Editing an antibody Fv against a bacterial antibiotic biosynthesis monooxygenase

The target is a bacterial antibiotic biosynthesis monooxygenase: MSGEYVKKSYYAVIFTSTRNEEDEGYAEMAEEMEQLARQQEGFISMDTAQGPTNITVCYWTSLEAISAWKHQVRHRQAQKLGKSKWYRDYSVKVCRVEKDYSFRFEK

The starting Fv, numbered sequentially along each chain, is: VH: EVQLVQSGAEVKKPGSSVKVSCKASGGTSRFYEISWVRQAPGQGLEWMGGIVPVFDTANYAQKFQGRVTITADESTSTAYMELSSLRSEDTAVYYCARGDFDDDEDDESSYSWGQGTLVTVSS VL: NFMLTQPHSVSESPGKTVTISCTRSSGSIDNKIVYWYQQRPGSAPTTVIYRDDNRPSGVPDRFSGSIDSSSNSASLTISGLKTEDEADYYCQSLDVSVNTYVFGGGTKLTVL

Predicted starting complex, target first:
Amino acid sequence: MSGEYVKKSYYAVIFTSTRNEEDEGYAEMAEEMEQLARQQEGFISMDTAQGPTNITVCYWTSLEAISAWKHQVRHRQAQKLGKSKWYRDYSVKVCRVEKDYSFRFEK
Amino acid sequence: EVQLVQSGAEVKKPGSSVKVSCKASGGTSRFYEISWVRQAPGQGLEWMGGIVPVFDTANYAQKFQGRVTITADESTSTAYMELSSLRSEDTAVYYCARGDFDDDEDDESSYSWGQGTLVTVSS
Amino acid sequence: NFMLTQPHSVSESPGKTVTISCTRSSGSIDNKIVYWYQQRPGSAPTTVIYRDDNRPSGVPDRFSGSIDSSSNSASLTISGLKTEDEADYYCQSLDVSVNTYVFGGGTKLTVL
């Protein structure tokens, strides 16, 4: 059997931000957006690190899925609120994942 | 502001292949898709496939899977569509179209269309 | 996999408003990007609406796009109709399940 499996590329969207001092309503919208993103076709997983600088990494099966999520009606509303109310600054990076591996330590 | 210029009309025999080029000028983003769309005489628009050159990622409509190959050369800002095993029903105008991936909702990215390339398949 | 269904033709008088529908056969249109193209006879298509309701530079503001969740459709609305608006109009949307685009069948607009 000469068949090799073909490793499918997947993509990461890295969202890094800092917030204004007054950020009332942010946590609730962020949780709503997380739940909605998990329902989107092509969503794989999400990692979040919170602090003075927040980092969220969302993994997607395709660039098309990323584009659909970016333009989703509720998500666009949240993006506008973030820009007008919550974020001091932010950045977005779209990356292709070429290799991954993981392990779990005992305990 | 992006202009797309396609290669000239072609006449092909059944069973042969055709390769159409689409050269872009004026674009500033590396994150864009080039789509290939055809239109048979008197018919509507039909999406054939597309490529995202920066990632070298191509997708094809199921109807054309196995007969179409889409490639791009970022160094010359040119995309190519090759359709093989031509039949008379492949006679159509073939368009390229470019859409930039928007990283911000305020971006004025738009679809730009090439002028079209007539491919005629006849004996 | 889904289809986009458009009326074959629509007509209306100059100065009036026309709406061209684009109905998605399966799956919700709410999460989807819809584009609209105009094609005059003998010409390449041009984009009149991108990403639902945005107009490229040079497209009059009398062209607008919308999404109707209840009918699972997108619409192109042209107000203040002019004779130069006579053309074929196509909608397009992304099929995320297979990472491809789907065109509607097209609508011929006649301005009487």

All structures here are computed, so every effect on binding is a prediction and not a measurement.

The first variant is heavy-chain D56G + light-chain I33F. In the starting design, D56 has no stable partner, while I33 rests against target A68 and H71. Predicted binding is reduced relative to the template, meaning the best design so far, which stays in place until a variant improves on it. No reliable pose emerges, so crowding by phenylalanine and loop loosening by glycine are only possibilities.

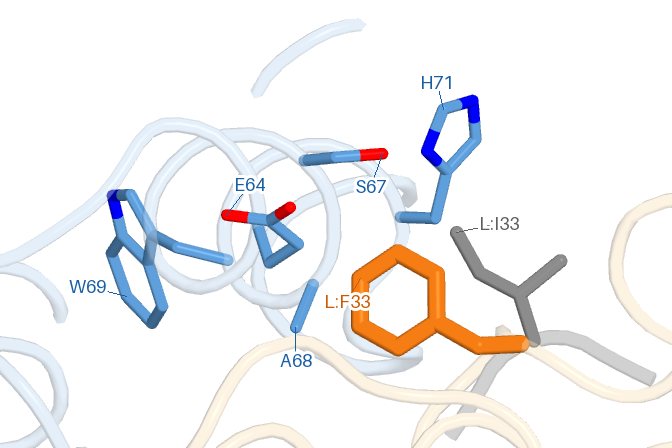
Light-chain I33F is overlaid on the template pose near target E64, S67, A68 and H71, with the old side chain gray, the new one orange and target residues blue. Here and below, any dashes link polar atoms that lie close in one sampled model; only those that persist from model to model count as bonds in the text.

Next comes heavy-chain E33P + light-chain N31F + light-chain I33L. E33 lies near the similarly charged target E64, N31 hydrogen-bonds to target Q72, and I33 meets target A68 and H71. The combination is predicted to be neutral. In a shifted pose, proline has no lasting contact, phenylalanine lies against target Q72 and V73, and leucine adds target S67. Extra packing may simply offset the lost hydrogen bond.

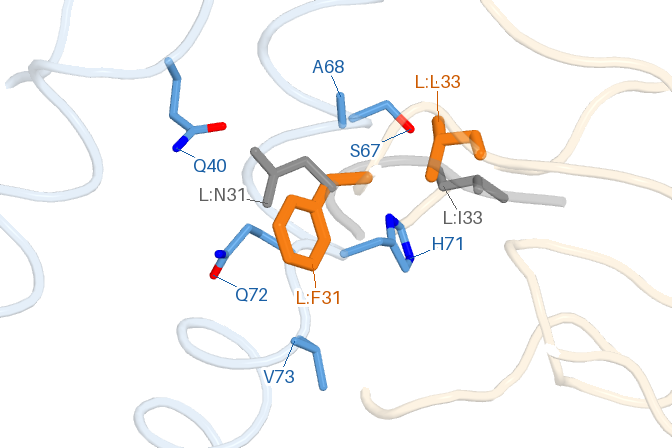
Light-chain I33L and N31F appear with target S67, A68, H71, Q72 and V73.

Heavy-chain E105D shortens a CDR-H3 residue that only grazes target Q79 and K80. Predicted binding is unchanged. Aspartate makes no persistent contact, suggesting that this position contributes little.

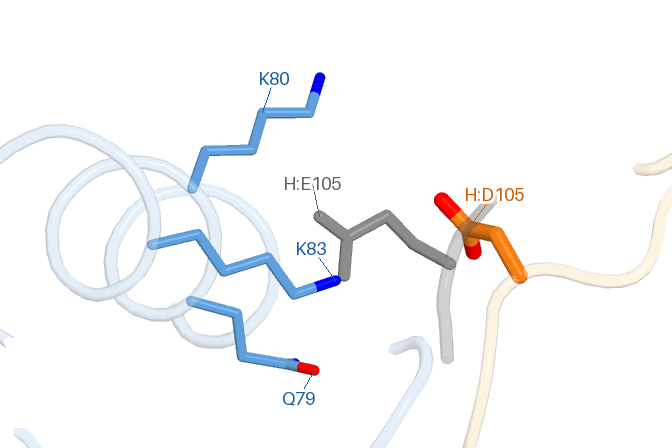
Heavy-chain E105D is shown with target Q79, K80 and K83.

Heavy-chain F101R + light-chain L94Y replaces residues that touch target S67 and E64, respectively. The pair is predicted to be tolerated, without gain. Arginine forms a salt bridge with target E64 and a hydrogen bond to the target L63 backbone, while tyrosine meets target S62 and E64. The cost of stripping water from polar groups may cancel these additions.

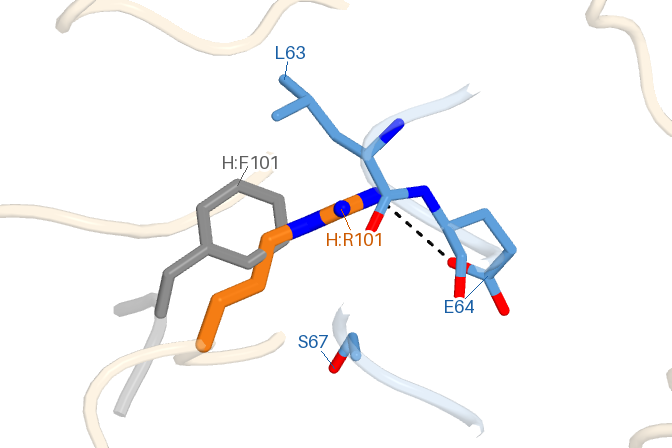
Heavy-chain F101R is drawn beside target L63, E64 and S67.

In light-chain N54Y + L94S + V96K, the original N54 brushes target R76, L94 contacts target E64, and V96 sits against target E41 and A65. This variant is expected to be a weaker binder. It cannot be placed reliably on the target, so contacts do not explain the loss, though giving up two hydrophobic CDR-L3 side chains is a plausible cause.

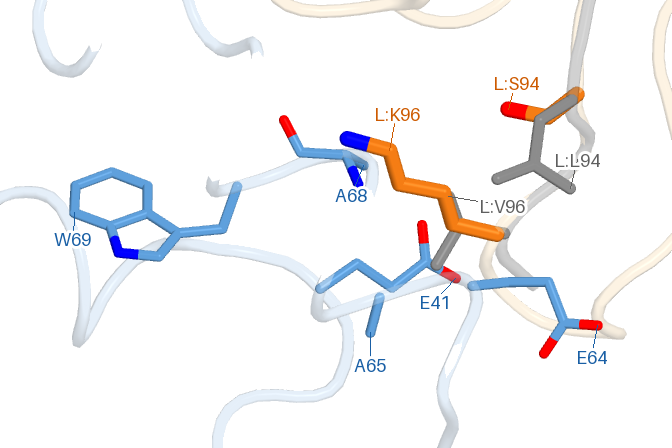
Light-chain V96K and L94S are overlaid on the template pose near target E41, E64 and A65.

Light-chain I33L + L94F alters the isoleucine on target A68 and H71 and the leucine on target E64. Predicted binding is improved, and both edits enter the template. L33 now contacts target S67 and A68, F94 spans target S62 and E64, and light-chain Y101 also settles against E64. The pair probably fits the start of this target helix more closely, although neither edit is tested alone.

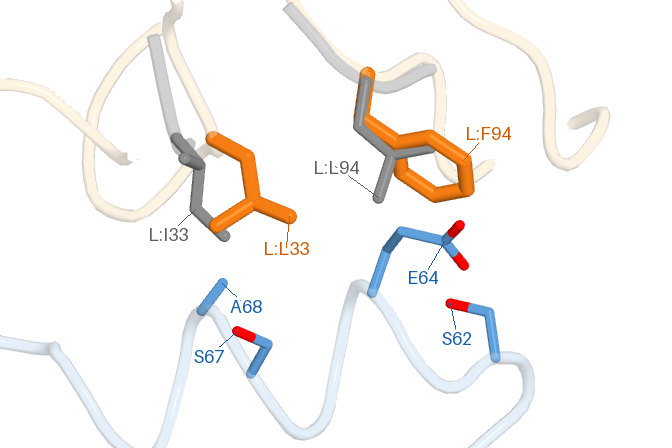
Light-chain I33L and L94F are shown in the new pose with target S62, E64, S67 and A68.

Light-chain N99E puts a charge on a CDR-L3 residue in faint contact with target T61 and S62. The edit is predicted to be beneficial and is carried forward. Glutamate leans on target S62 and forms a salt bridge with target K8, so both its greater reach and its charge may help.

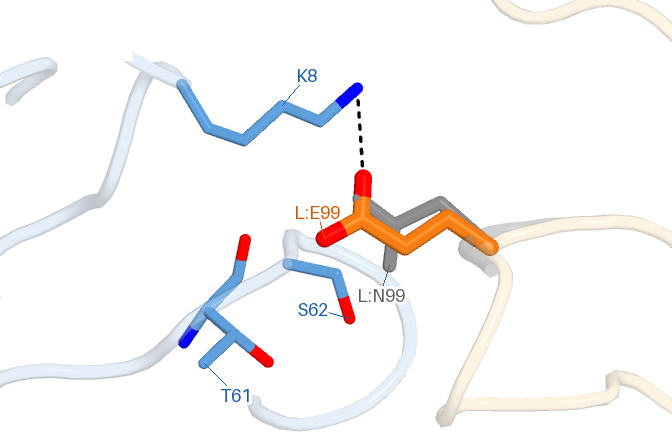
Light-chain N99E appears with target K8, T61 and S62.

Light-chain F94R + Y101R exchanges two aromatic rings that both lie against target E64. The result is predicted to be severely damaging. R94 still touches E64, but R101 has no stable partner, and light-chain E99 loses its bridge to target K8. Neither arginine forms a salt bridge with E64, suggesting that a nearby opposite charge is a poor substitute for well-fitted packing.

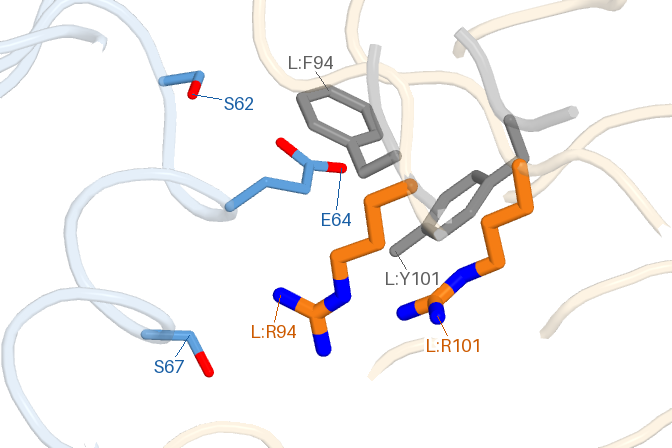
Light-chain F94R and Y101R are drawn with target S62, E64 and S67.

Light-chain L33N makes the residue on target S67 and A68 polar. This is predicted to be neutral, and the template keeps leucine. Asparagine retains A68 and hydrogen-bonds to S67. Elsewhere, heavy-chain D104 gains a salt bridge to target K83 while light-chain E99 loses its own, so the changes may balance.

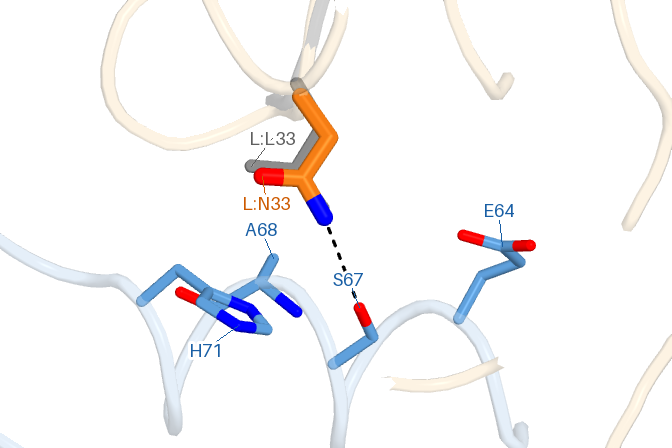
Light-chain L33N is shown among target E64, S67, A68 and H71.

Now consider heavy-chain T57P + F101H. In the current template, T57 hydrogen-bonds to target Y11 and R96, and F101 covers target L63 and E64. Predicted binding is sharply reduced. Proline touches R96 but makes neither hydrogen bond, histidine only skims target S67, and heavy-chain F31 leaves target L63 and V94. Lost hydrogen bonds and lost hydrophobic burial could each be responsible.

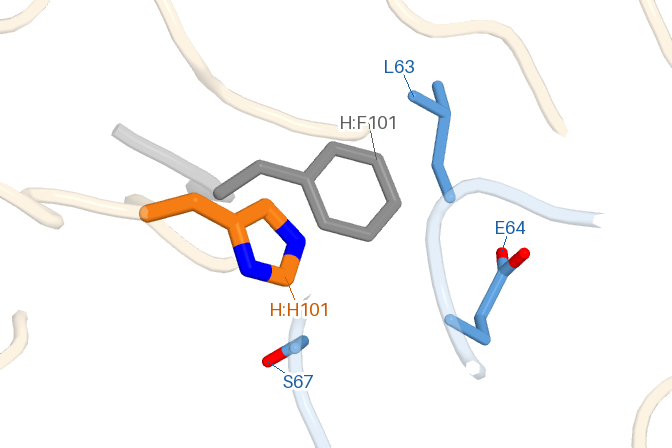
Heavy-chain F101H appears beside target L63, E64 and S67.

Heavy-chain D106Q + light-chain E99W changes an aspartate that grazes target R76 and the glutamate that engages target K8 and S62. The variant is expected to be a much weaker binder. Glutamine finds no lasting partner, and tryptophan moves onto target E64. Replacing the glutamate with a bulky, uncharged ring is the likelier cause, though the edits are not separated.

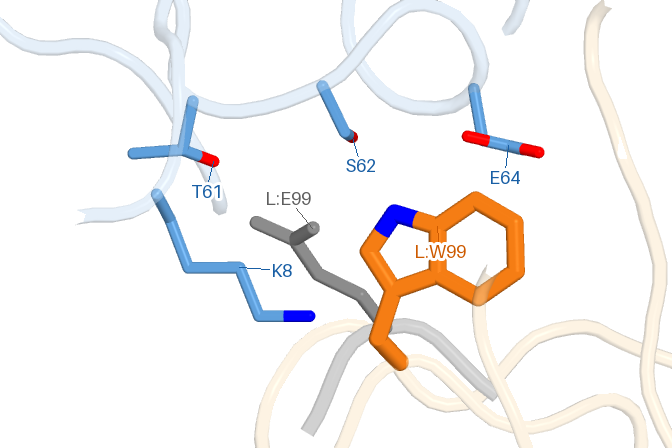
Light-chain E99W is drawn with target K8, T61, S62 and E64.

Light-chain V96T swaps a methyl group for a hydroxyl on the residue resting against target E41. The edit is predicted to be deleterious. Threonine keeps that contact and even adds a hydrogen bond to E41. Since the two side chains are similar in shape, the new bond probably fails to repay the cost of taking a hydroxyl out of water.

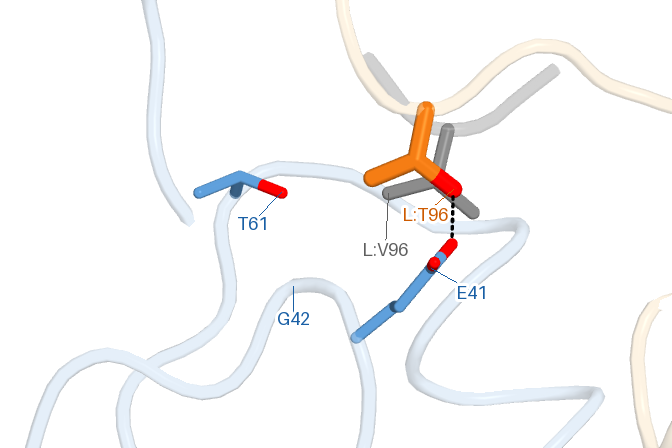
Light-chain V96T is shown with target E41, G42 and T61.

Heavy-chain E33Q + light-chain F94R changes two neighbors of target E64, the acid close to it and the ring lying on it. Together they are predicted to be strongly deleterious. Both new residues make only glancing contact with E64, and light-chain L33 loses target S67. Any relief of charge repulsion seems outweighed by lost packing, consistent with the earlier variant containing F94R.

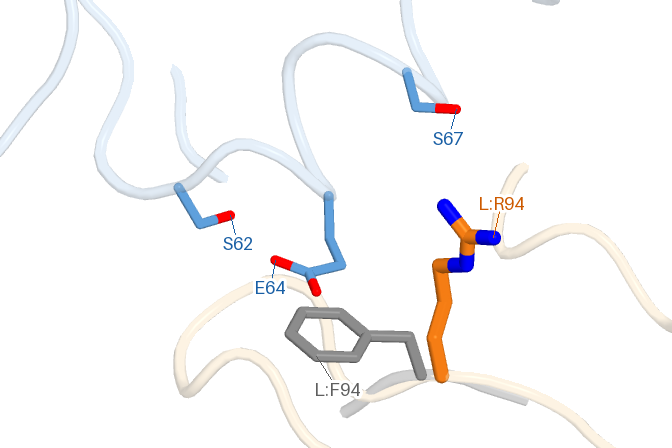
Light-chain F94R appears with target S62, E64 and S67.

Light-chain Y101N removes the other light-chain ring on target E64. Predicted binding is essentially unchanged, and tyrosine stays in the template. Asparagine holds no contact with the target, so this ring appears dispensable. That points toward F94R as the main problem in the double-arginine variant, without proving it.

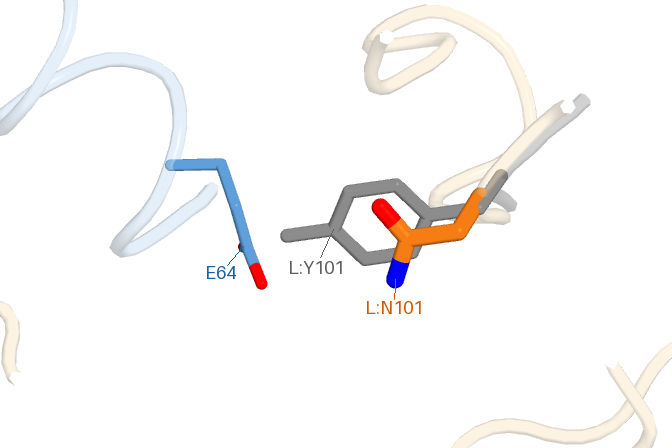
Light-chain Y101N is drawn next to target E64.

In heavy-chain F31L + light-chain K32G + light-chain N54E, the original F31 covers target L63 and V94, K32 forms a salt bridge with target E41, and N54 has no regular partner. The set is predicted to be advantageous and becomes the template. Leucine keeps both hydrophobic contacts, glycine makes none, and glutamate lightly touches target H71 and R76. Light-chain N31 now hydrogen-bonds to E41 and light-chain L33 reaches H71, while light-chain E99 loses its bridge to target K8. Glycine may let CDR-L1 settle differently, and an acid may suit the neighborhood of R76, but no single edit can take the credit.

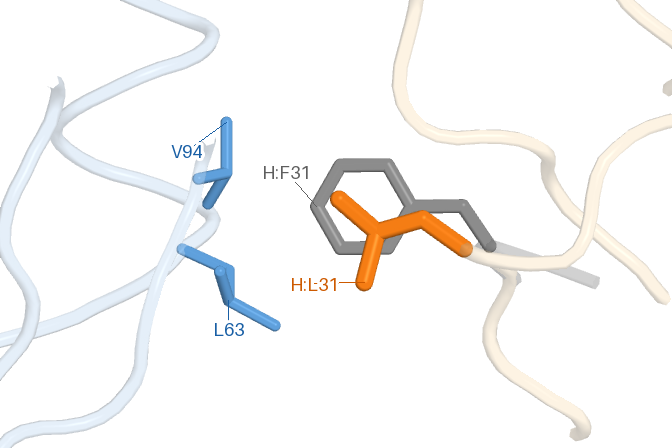
Heavy-chain F31L is shown with target L63 and V94.

Heavy-chain D106E lengthens an acid that now has no consistent contact with the target. The edit is predicted to be neutral and is not kept. Glutamate is equally unengaged, as one might expect when charge is conserved outside the contact surface.

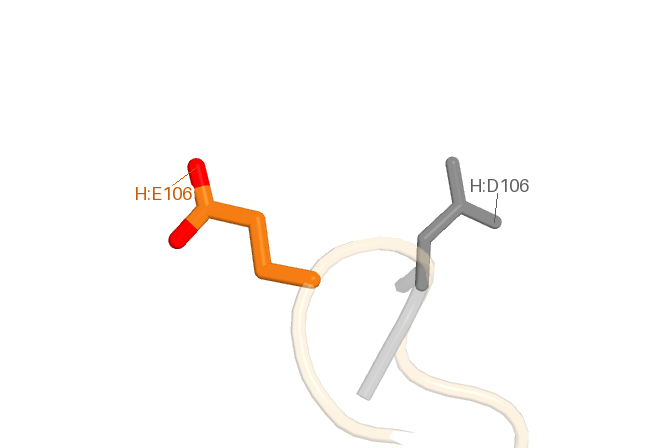
Heavy-chain D106E is shown in the new pose, with no target residue near enough to draw.

Heavy-chain F101Y + light-chain N31I + light-chain R51A involves three loops. F101 lies on target L63 and E64, N31 hydrogen-bonds to target E41, and R51 both presses against and hydrogen-bonds to target H71. Predicted binding is greatly reduced. There is no dependable pose to interpret, but removing two hydrogen-bonding side chains and adding a hydroxyl near L63 could all contribute.

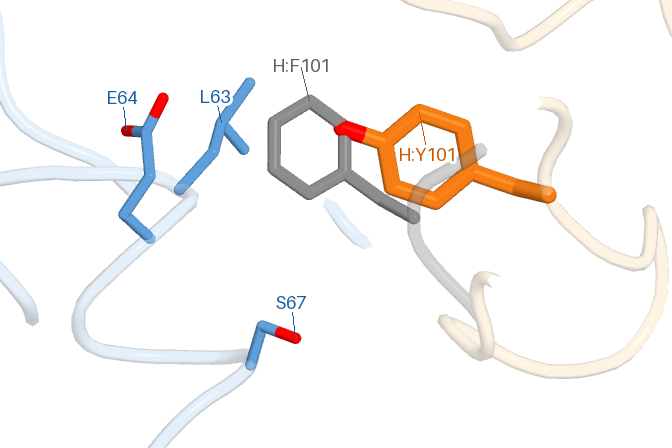
Heavy-chain F101Y is overlaid on the template pose near target L63, E64 and S67.

The best design overall carries heavy-chain F31L and light-chain K32G + I33L + N54E + L94F + N99E. It is expected to be a much stronger binder than the starting Fv, with moderate confidence in its modeled interface.

Its sequence is: VH: EVQLVQSGAEVKKPGSSVKVSCKASGGTSRLYEISWVRQAPGQGLEWMGGIVPVFDTANYAQKFQGRVTITADESTSTAYMELSSLRSEDTAVYYCARGDFDDDEDDESSYSWGQGTLVTVSS VL: NFMLTQPHSVSESPGKTVTISCTRSSGSIDNGLVYWYQQRPGSAPTTVIYRDDERPSGVPDRFSGSIDSSSNSASLTISGLKTEDEADYYCQSFDVSVETYVFGGGTKLTVL

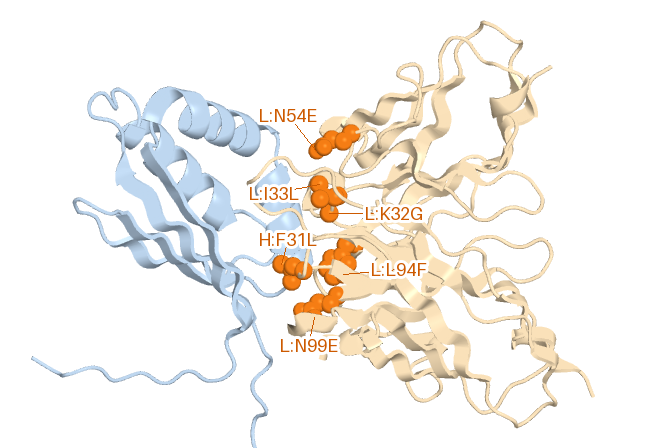
The whole final complex shows the target in pale blue and the binder in pale orange, with side chains that differ from the start as orange spheres.

For this target, the predictions favor hydrophobic and aromatic packing around L63 and E64. Heavy-chain L31, V52, F55 and F101 surround target L63, and light-chain F94 lies on target E64. On the light chain, valine is favored over threonine at 96, against target E41, and glutamate over asparagine at 99, beside target S62, although its salt bridge to target K8 appears optional. Light-chain position 33 accepts leucine or asparagine against target S67 and A68.

Polar contacts surround this center. Heavy-chain T57 and the F55 backbone hydrogen-bond to target R96, and the heavy-chain D102 and D103 backbones to target K70. Light-chain N31, R51 and D53 engage target E41, H71 and R76, respectively. None of these is tested alone, but the predictions favor designs that retain them. There is more freedom at light-chain 101, which tolerates asparagine, and at heavy-chain 105 and 106, which take either acid.

The predictions disfavor variants with arginine or serine at light-chain 94, large rings at light-chain 33 or 99, or loss of the hydrogen-bonding side chains at heavy-chain 57 or light-chain 51, although all of this evidence comes from combined edits. Above all, they favor preserving close packing over placing a positive charge or a hydroxyl next to a target glutamate.